# Reading a minibinder interface on Internal virion protein A

A tryptophan on one strand of Internal virion protein A marks the site studied here, with a phenylalanine and a tyrosine on a nearby loop. An 86-residue minibinder covers these rings with its second and third helices and a long terminal loop.

Target sequence: MILTATTPDMLEETVRYISPNDLEEFNKMQAGRDLKATLLKSLGPTSMSIIHNGRVLASGGSNECLWFVTTRWVDTLTPKERVQMLRLLKGHLEVCRATMPADQLSNFVYEHNQPHRRLLDALGARYGFYQEYSPAGFPFRQFWL

Starting binder: VSNDELSKKEIKKIEKRALKKASKIKLRSYEDQYKVDKLFHEALEEIKEKLGPSEAVKKGLRELMKKRRKVLPGGGEDFVTVSDWD

A model of the two together, with the target as the first chain:
């Protein structure tokens, strides 16, 4: 399991196999967006992907804000592999905290995206005190890492 | 002086205090951003405790939340924050 710089091909695989909960969050953030086009716009020098057994498990970065999406391949991980993935993410988060402006280590999570919220909890996220409604009219909450 | 004018003065006083405290936070870490949001939350709760629900107070809370959004980094200007009294 490795963390590596994101390529356009890795983003295309991320889009093809995006987890249902993260696709729901994407659509509930703003209507009428193309997922592939949006992720390609977010591609930048901070973009990283987690690769395991030839598959993209997740892609993310910090370009104006922290973004992160998983693929359905995370559902195939053993408990041991889930711990390994979390350790990679925690290690990378420390690098981000040391090298990036604090205002780029934040975003909004859909209130009902439970897998995403559980991951944020495990990473030690702080949550805003107020529910905030997205442009598409759904309940989100700001988090800071 | 009307009750609405007294309420606006009290809200402005509480808001100014919160903004002054928030301006001293250097935003060096994610904990600092959480502290800023907590300051605005405490200001909102003080307003609600001291002043009852009126249209002047509800308007004042909406203005406080707009100022909160301008101070907190990380985007969200397209999001709508709804107060507990809305």
């Amino acid at each position: 399991m490795i963390l590596t710089a994101t390529t356009p091909d890795m983003l295309e695989e991320t889009v093809r196999y995006i987890s249902p909960n993260d696709l729901e969050e994407f659509n509930k953030m703003q209507a009428g967006r193309d997922l592939k086009a949006t992720l390609l716009k977010s591609l930048g020098p901070t973009s990283m992907s987690i690769i395991h057994n030839g598959r993209v498990l997740a892609s993310g970065g910090s370009n104006e804000c922290l973004w992160f999406v998983t693929t359905r391949w995370v559902d195939t991980l053993t408990p041991k592999e889930r711990v390994q993935m979390l350790r990679l993410l925690k290690g990378h988060l420390e690098v981000c905290r040391a090298t990036m402006p604090a205002d780029q280590l934040s975003n909004f999570v859909y209130e009902h995206n439970q897998p995403h919220r559980r991951l944020l909890d495990a990473l030690g996220a702080r949550y805003g005190f107020y529910q905030e409604y997205s442009p598409a009219g759904f309940p989100f909450r700001q988090f800071w890492l | 002086v009307s009750n609405d004018e007294l309420s606006k003065k009290e809200i402005k006083k509480i808001e100014k205090r919160a903004l002054k405290k928030a301006s001293k936070i250097k935003l060096r870490s994610y904990e600092d951003q959480y502290k800023v949001d907590k300051l605005f939350h405490e200001a909102l709760e003080e307003i609600k405790e001291k002043l009852g629900p009126s249209e002047a107070v509800k308007k004042g809370l909406r203005e406080l939340m707009k100022k909160r959004r301008k101070v907190l980094p990380g985007g969200g200007e397209d999001f709508v924050t709804v107060s507990d009294w809305d």

All structures and binding outcomes here are computational predictions, and none has been measured.

The target's three aromatic residues are Trp144, Phe129 and Tyr130, accompanied by its oppositely charged Arg126 and Glu132. Below, residues belong to the binder unless labelled as the target's. Each candidate is built from and compared with the incumbent, the best design so far.

## 1. D37Y+P73R+V80H

With D37Y+P73R+V80H, predicted affinity falls. In the incumbent, Asp37 on helix 2 hydrogen-bonds to the backbone of target Phe129, while loop residues Pro73 and Val80 bond through their backbones to target Gln142 and Tyr133. The candidate has no reliable pose, and no single edit can be blamed.

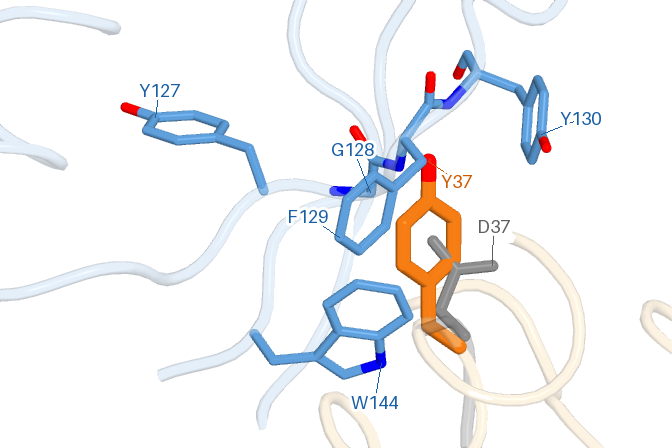
D37Y overlaid on the incumbent's pose, with the old side chain gray, the new one orange and target residues, including Phe129 and Trp144, blue. Here and below, any dashes link polar atoms that lie close in one sampled model; the text goes by what most predictions agree on, which may be fewer bonds.

## 2. E31D+P73T+D78Y

E31D+P73T+D78Y lowers predicted affinity. Glu31 on helix 2 forms a salt bridge with target Arg126, which a shorter aspartate may struggle to reach. In the loop, Pro73 rests against target Asp103, and Asp78 only grazes the target. The new contacts are uncertain.

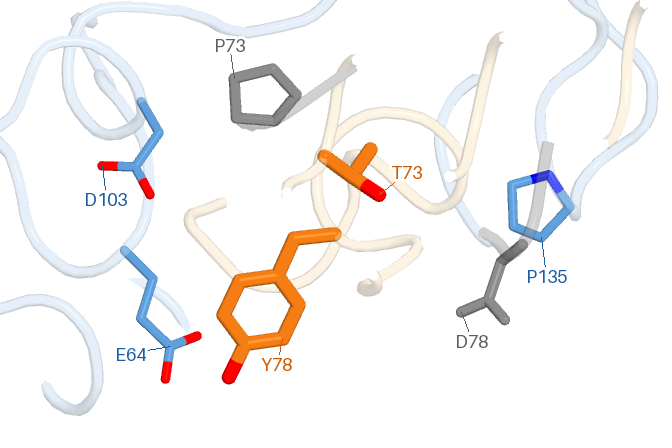
D78Y and P73T overlaid on the incumbent's pose, with target Glu64, Asp103 and Pro135.

## 3. R69E

Predicted affinity falls with R69E. Arg69 on helix 3 pairs with target Glu132 and hydrogen-bonds to target Gln142. The glutamate cannot be placed reliably, but reversing the charge plausibly turns attraction into repulsion.

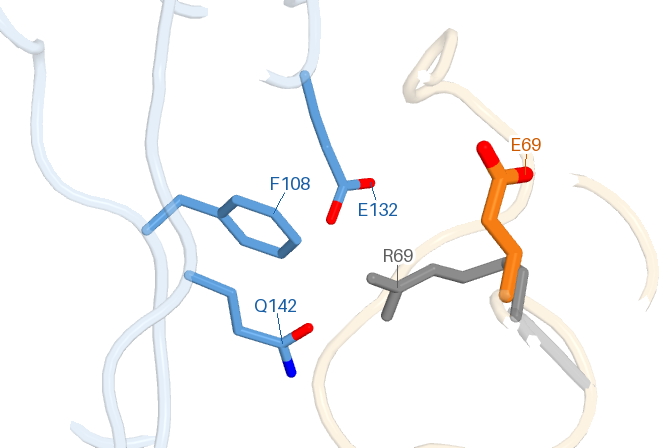
R69E beside target Phe108, Glu132 and Gln142.

## 4. R28M+H41W+R68A

For R28M+H41W+R68A, predicted affinity drops. Loop residue Arg28 merely brushes the target, whereas His41 on helix 2 hydrogen-bonds to target Tyr130, and Arg68 on helix 3 pairs with target Glu132. Losing those polar links could matter, though the binding geometry is unresolved.

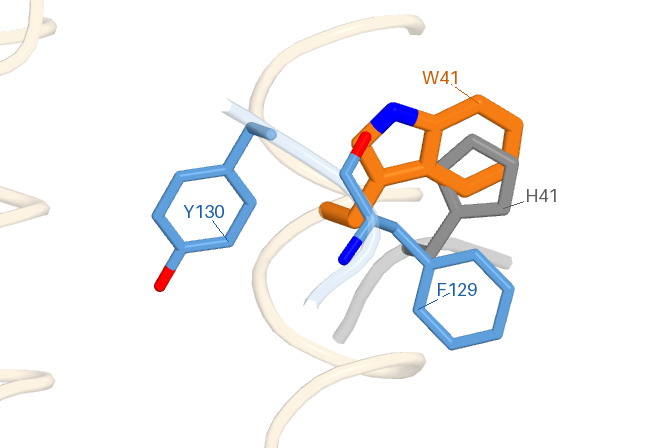
H41W beside target Phe129 and Tyr130.

## 5. F79V

F79V reduces predicted affinity. Phe79 in the terminal loop nestles among target residues including Met29, Phe108, Tyr133, Pro135 and Phe140. No dependable pose emerges, but valine is probably too small to fill this largely nonpolar pocket.

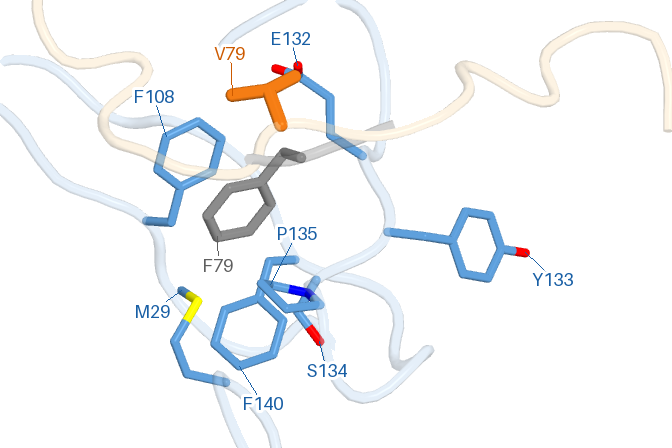
F79V amid target Met29, Phe108, Tyr133, Pro135 and Phe140.

## 6. E31D+D37W+L72Y

Under E31D+D37W+L72Y, predicted affinity falls. Asp37 and loop residue Leu72 both lie against target Trp144, where larger rings might crowd each other. Shortening Glu31 could also strain its salt bridge to target Arg126. The modelled complex is too uncertain to decide.

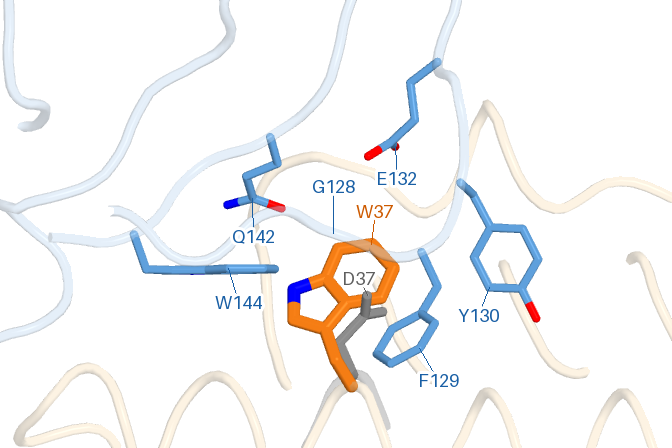
D37W overlaid on the incumbent's pose, near target Phe129, Tyr130 and Trp144.

## 7. R69M

R69M also lowers predicted affinity. Methionine is long but uncharged, and cannot reproduce arginine's bonds to target Glu132 and Gln142. Its placement is uncertain, yet together with R69E it suggests that arginine's charged tip itself contributes.

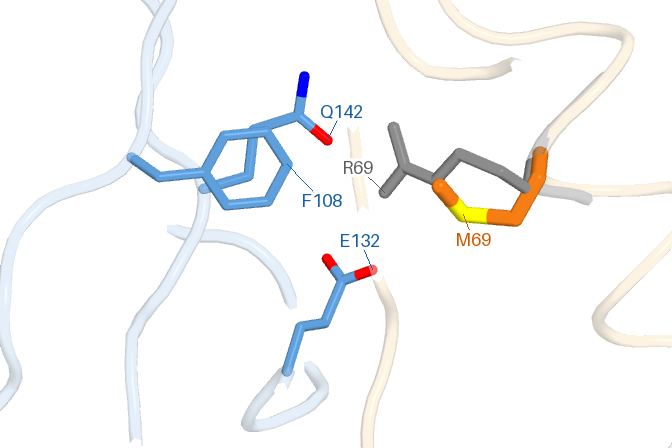
R69M overlaid on the incumbent's pose, near target Phe108, Glu132 and Gln142.

## 8. Y30A

With Y30A, predicted affinity rises sharply, and this candidate becomes the incumbent. Tyr30 on helix 2 touches target Arg97, Arg126, Trp144 and Leu145, while alanine keeps only the last two. The lost contacts do not explain the gain. Possibly the bulky ring keeps the helix from seating comfortably, a reminder that touching a surface differs from fitting it.

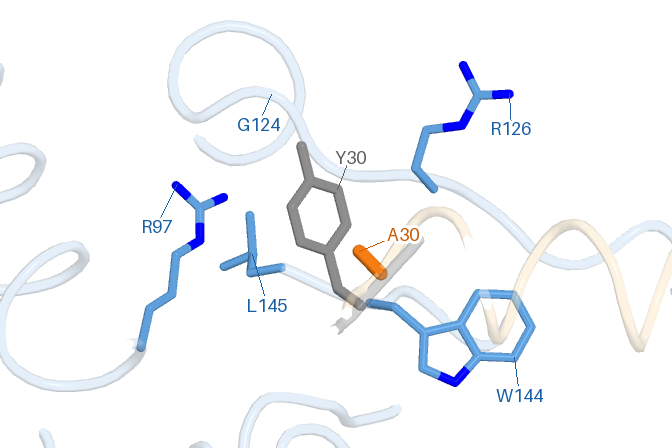
Y30A beside target Arg97, Arg126, Trp144 and Leu145.

## 9. E31Q

Predicted affinity falls with E31Q. The salt bridge from Glu31 to target Arg126 becomes a hydrogen bond. Glutamine is nearly the same size as glutamate, so the missing charge is the likely cause.

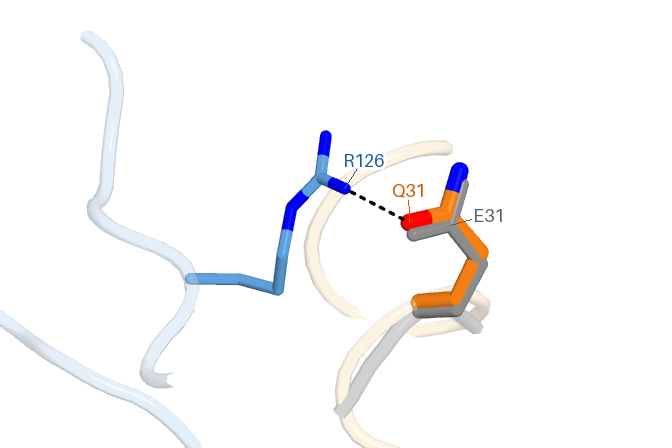
E31Q beside target Arg126.

## 10. D37V+L44I+R69Y

D37V+L44I+R69Y brings a steep fall in predicted affinity. Valine cannot make Asp37's hydrogen bond to target Phe129, and tyrosine lacks Arg69's charge opposite target Glu132. Leu44 on helix 2, which touches target Tyr130, changes shape too. The pose is unreliable and the effects inseparable.

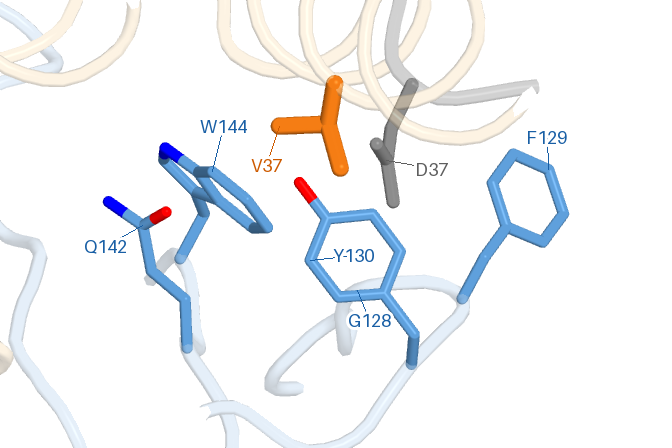
D37V near target Phe129, Tyr130, Gln142 and Trp144.

## 11. L72H

L72H leaves predicted affinity about level, so the incumbent stays. Histidine still meets target Trp144 and adds a backbone hydrogen bond to target Gln142, while Arg69 gains contact with target Phe108. However, Gln33 loses its hydrogen bonds to target Ala102 and Trp144, and Pro73 leaves target Asp103. Gains and losses may cancel.

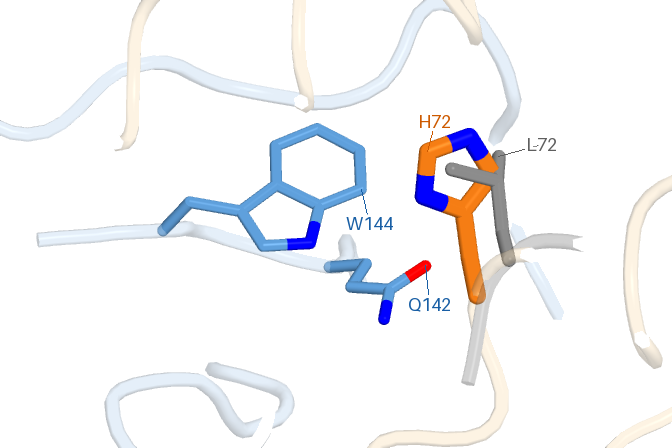
L72H beside target Gln142 and Trp144.

## 12. A30M+K38L+R68F

Predicted affinity falls sharply with A30M+K38L+R68F. Methionine restores bulk where Ala30 meets target Trp144, leucine replaces helix 2's Lys38 against target Phe129, and phenylalanine cannot keep Arg68's salt bridge to target Glu132. Crowding at position 30 would fit candidate 8, but three edits and an uncertain pose leave this open.

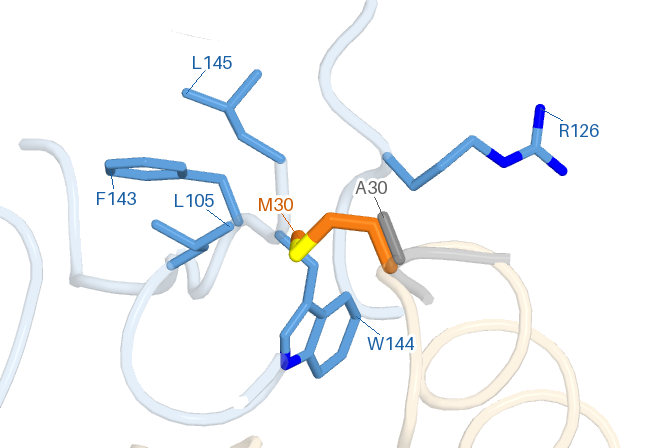
A30M overlaid on the incumbent's pose, near target Arg126, Trp144 and Leu145.

## 13. T81Y

T81Y raises predicted affinity and joins Y30A in the incumbent. Both threonine and tyrosine at this loop position lean on target Tyr130. The ring may offer a broader packing surface, although the unchanged contact does not establish why it helps.

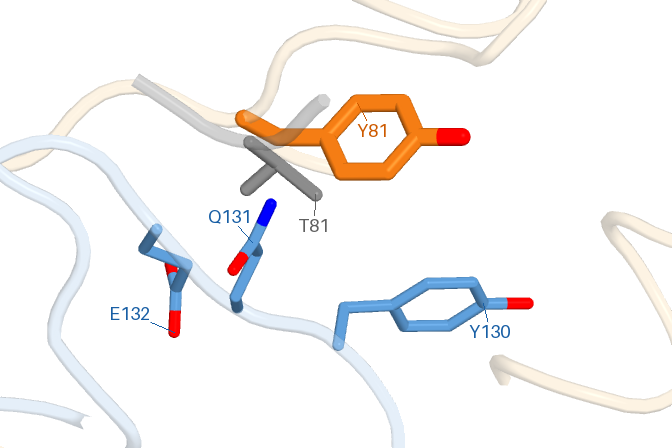
T81Y beside target Tyr130, Gln131 and Glu132.

## 14. Q33V

With Q33V, predicted affinity falls. Gln33 on helix 2 touches and hydrogen-bonds to target Trp144. Valine loses the bond but adds contacts with target Ala102 and Asp103, and binder Leu27 also reaches the latter. Valine's branched shape may suit this spot poorly, as it often does in helices.

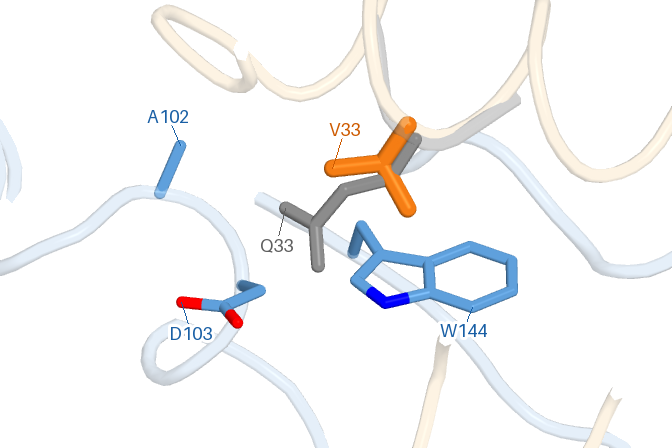
Q33V beside target Ala102, Asp103 and Trp144.

## 15. D37N+H41L+Y81F

D37N+H41L+Y81F sends predicted affinity far down. The edits neutralize Asp37 beside the backbone of target Phe129, remove His41's means of hydrogen-bonding to target Tyr130, and strip the hydroxyl from Tyr81. Any might contribute, and no trustworthy pose distinguishes them.

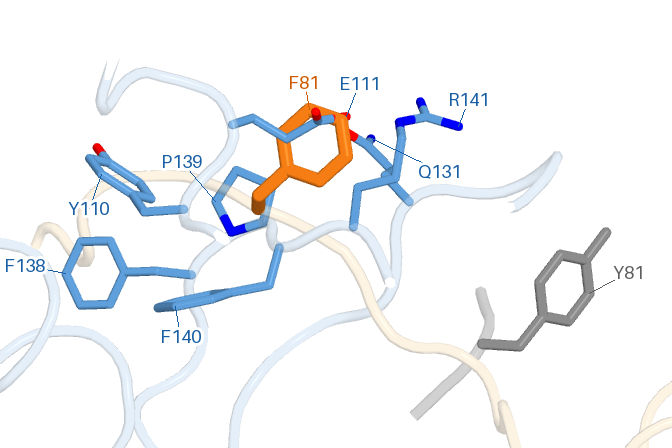
Y81F overlaid on the incumbent's pose, with target Tyr110, Gln131, Phe138 and Phe140.

## 16. H41E+M65L+P73I

A large fall in predicted affinity follows H41E+M65L+P73I. His41 and helix 3's Met65 both contact target Tyr130, while Pro73 now only skims target Phe108 and Gln142. Losing histidine's ring or proline's rigidity could be costly, but the new arrangement is unresolved.

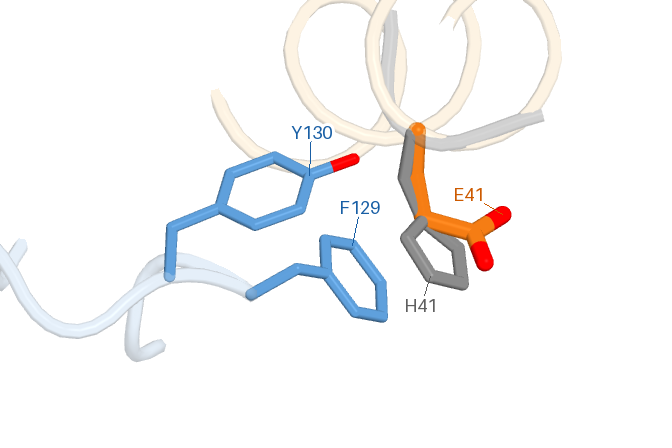
H41E beside target Phe129 and Tyr130.

## 17. Q33A+L44H+V82E

Predicted affinity rises with Q33A+L44H+V82E, and all three edits enter the incumbent. Ala33, His44 and loop residue Glu82 retain contact with target Trp144, Tyr130 and Tyr133, respectively. Target Trp144 loses Gln33's hydrogen bond and Asp37's packing, but gains a bond to Pro73's backbone. No edit earns individual credit, though the Gln33 bond appears dispensable in this combination.

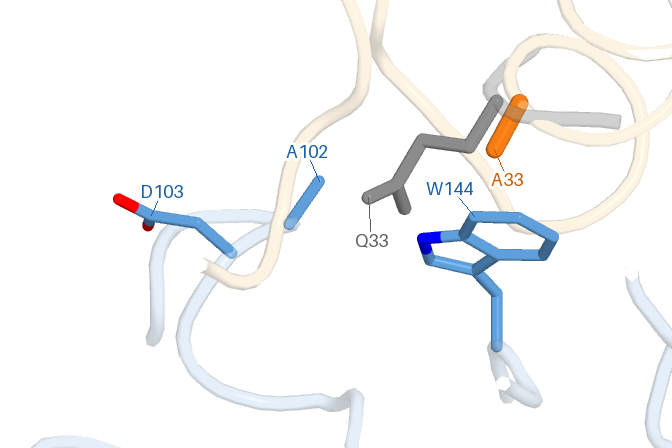
Q33A beside target Ala102, Asp103 and Trp144.

## What this target wants

The best design carries Y30A+Q33A+L44H+T81Y+V82E, with a confidently modelled interface and predicted affinity far above the start.

Final binder: VSNDELSKKEIKKIEKRALKKASKIKLRSAEDAYKVDKLFHEAHEEIKEKLGPSEAVKKGLRELMKKRRKVLPGGGEDFVYESDWD

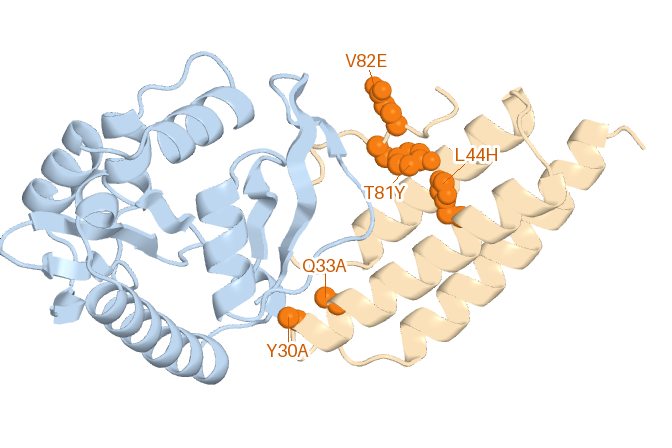
The final complex, with the target pale blue, the binder pale orange and side chains that differ from the start as orange spheres.

The predictions favor small side chains where helix 2 meets target Trp144: alanine at position 30 most clearly, and at 33 as part of a combination. In the terminal loop they favor aromatic rings, with Phe79 in the pocket around target Phe108 and Phe140, and Tyr81 against target Tyr130. They also favor complementary charges, with Glu31 facing target Arg126 and Arg69 facing target Glu132.

Asp37, His41, Arg68 and Pro73 supply further polar links and seem worth keeping, although they change only alongside other edits. Position 72 accepts leucine or histidine. The predictions argue against tyrosine's bulk at 30, valine at 33 or 79, and giving up the charge at 31 or 69.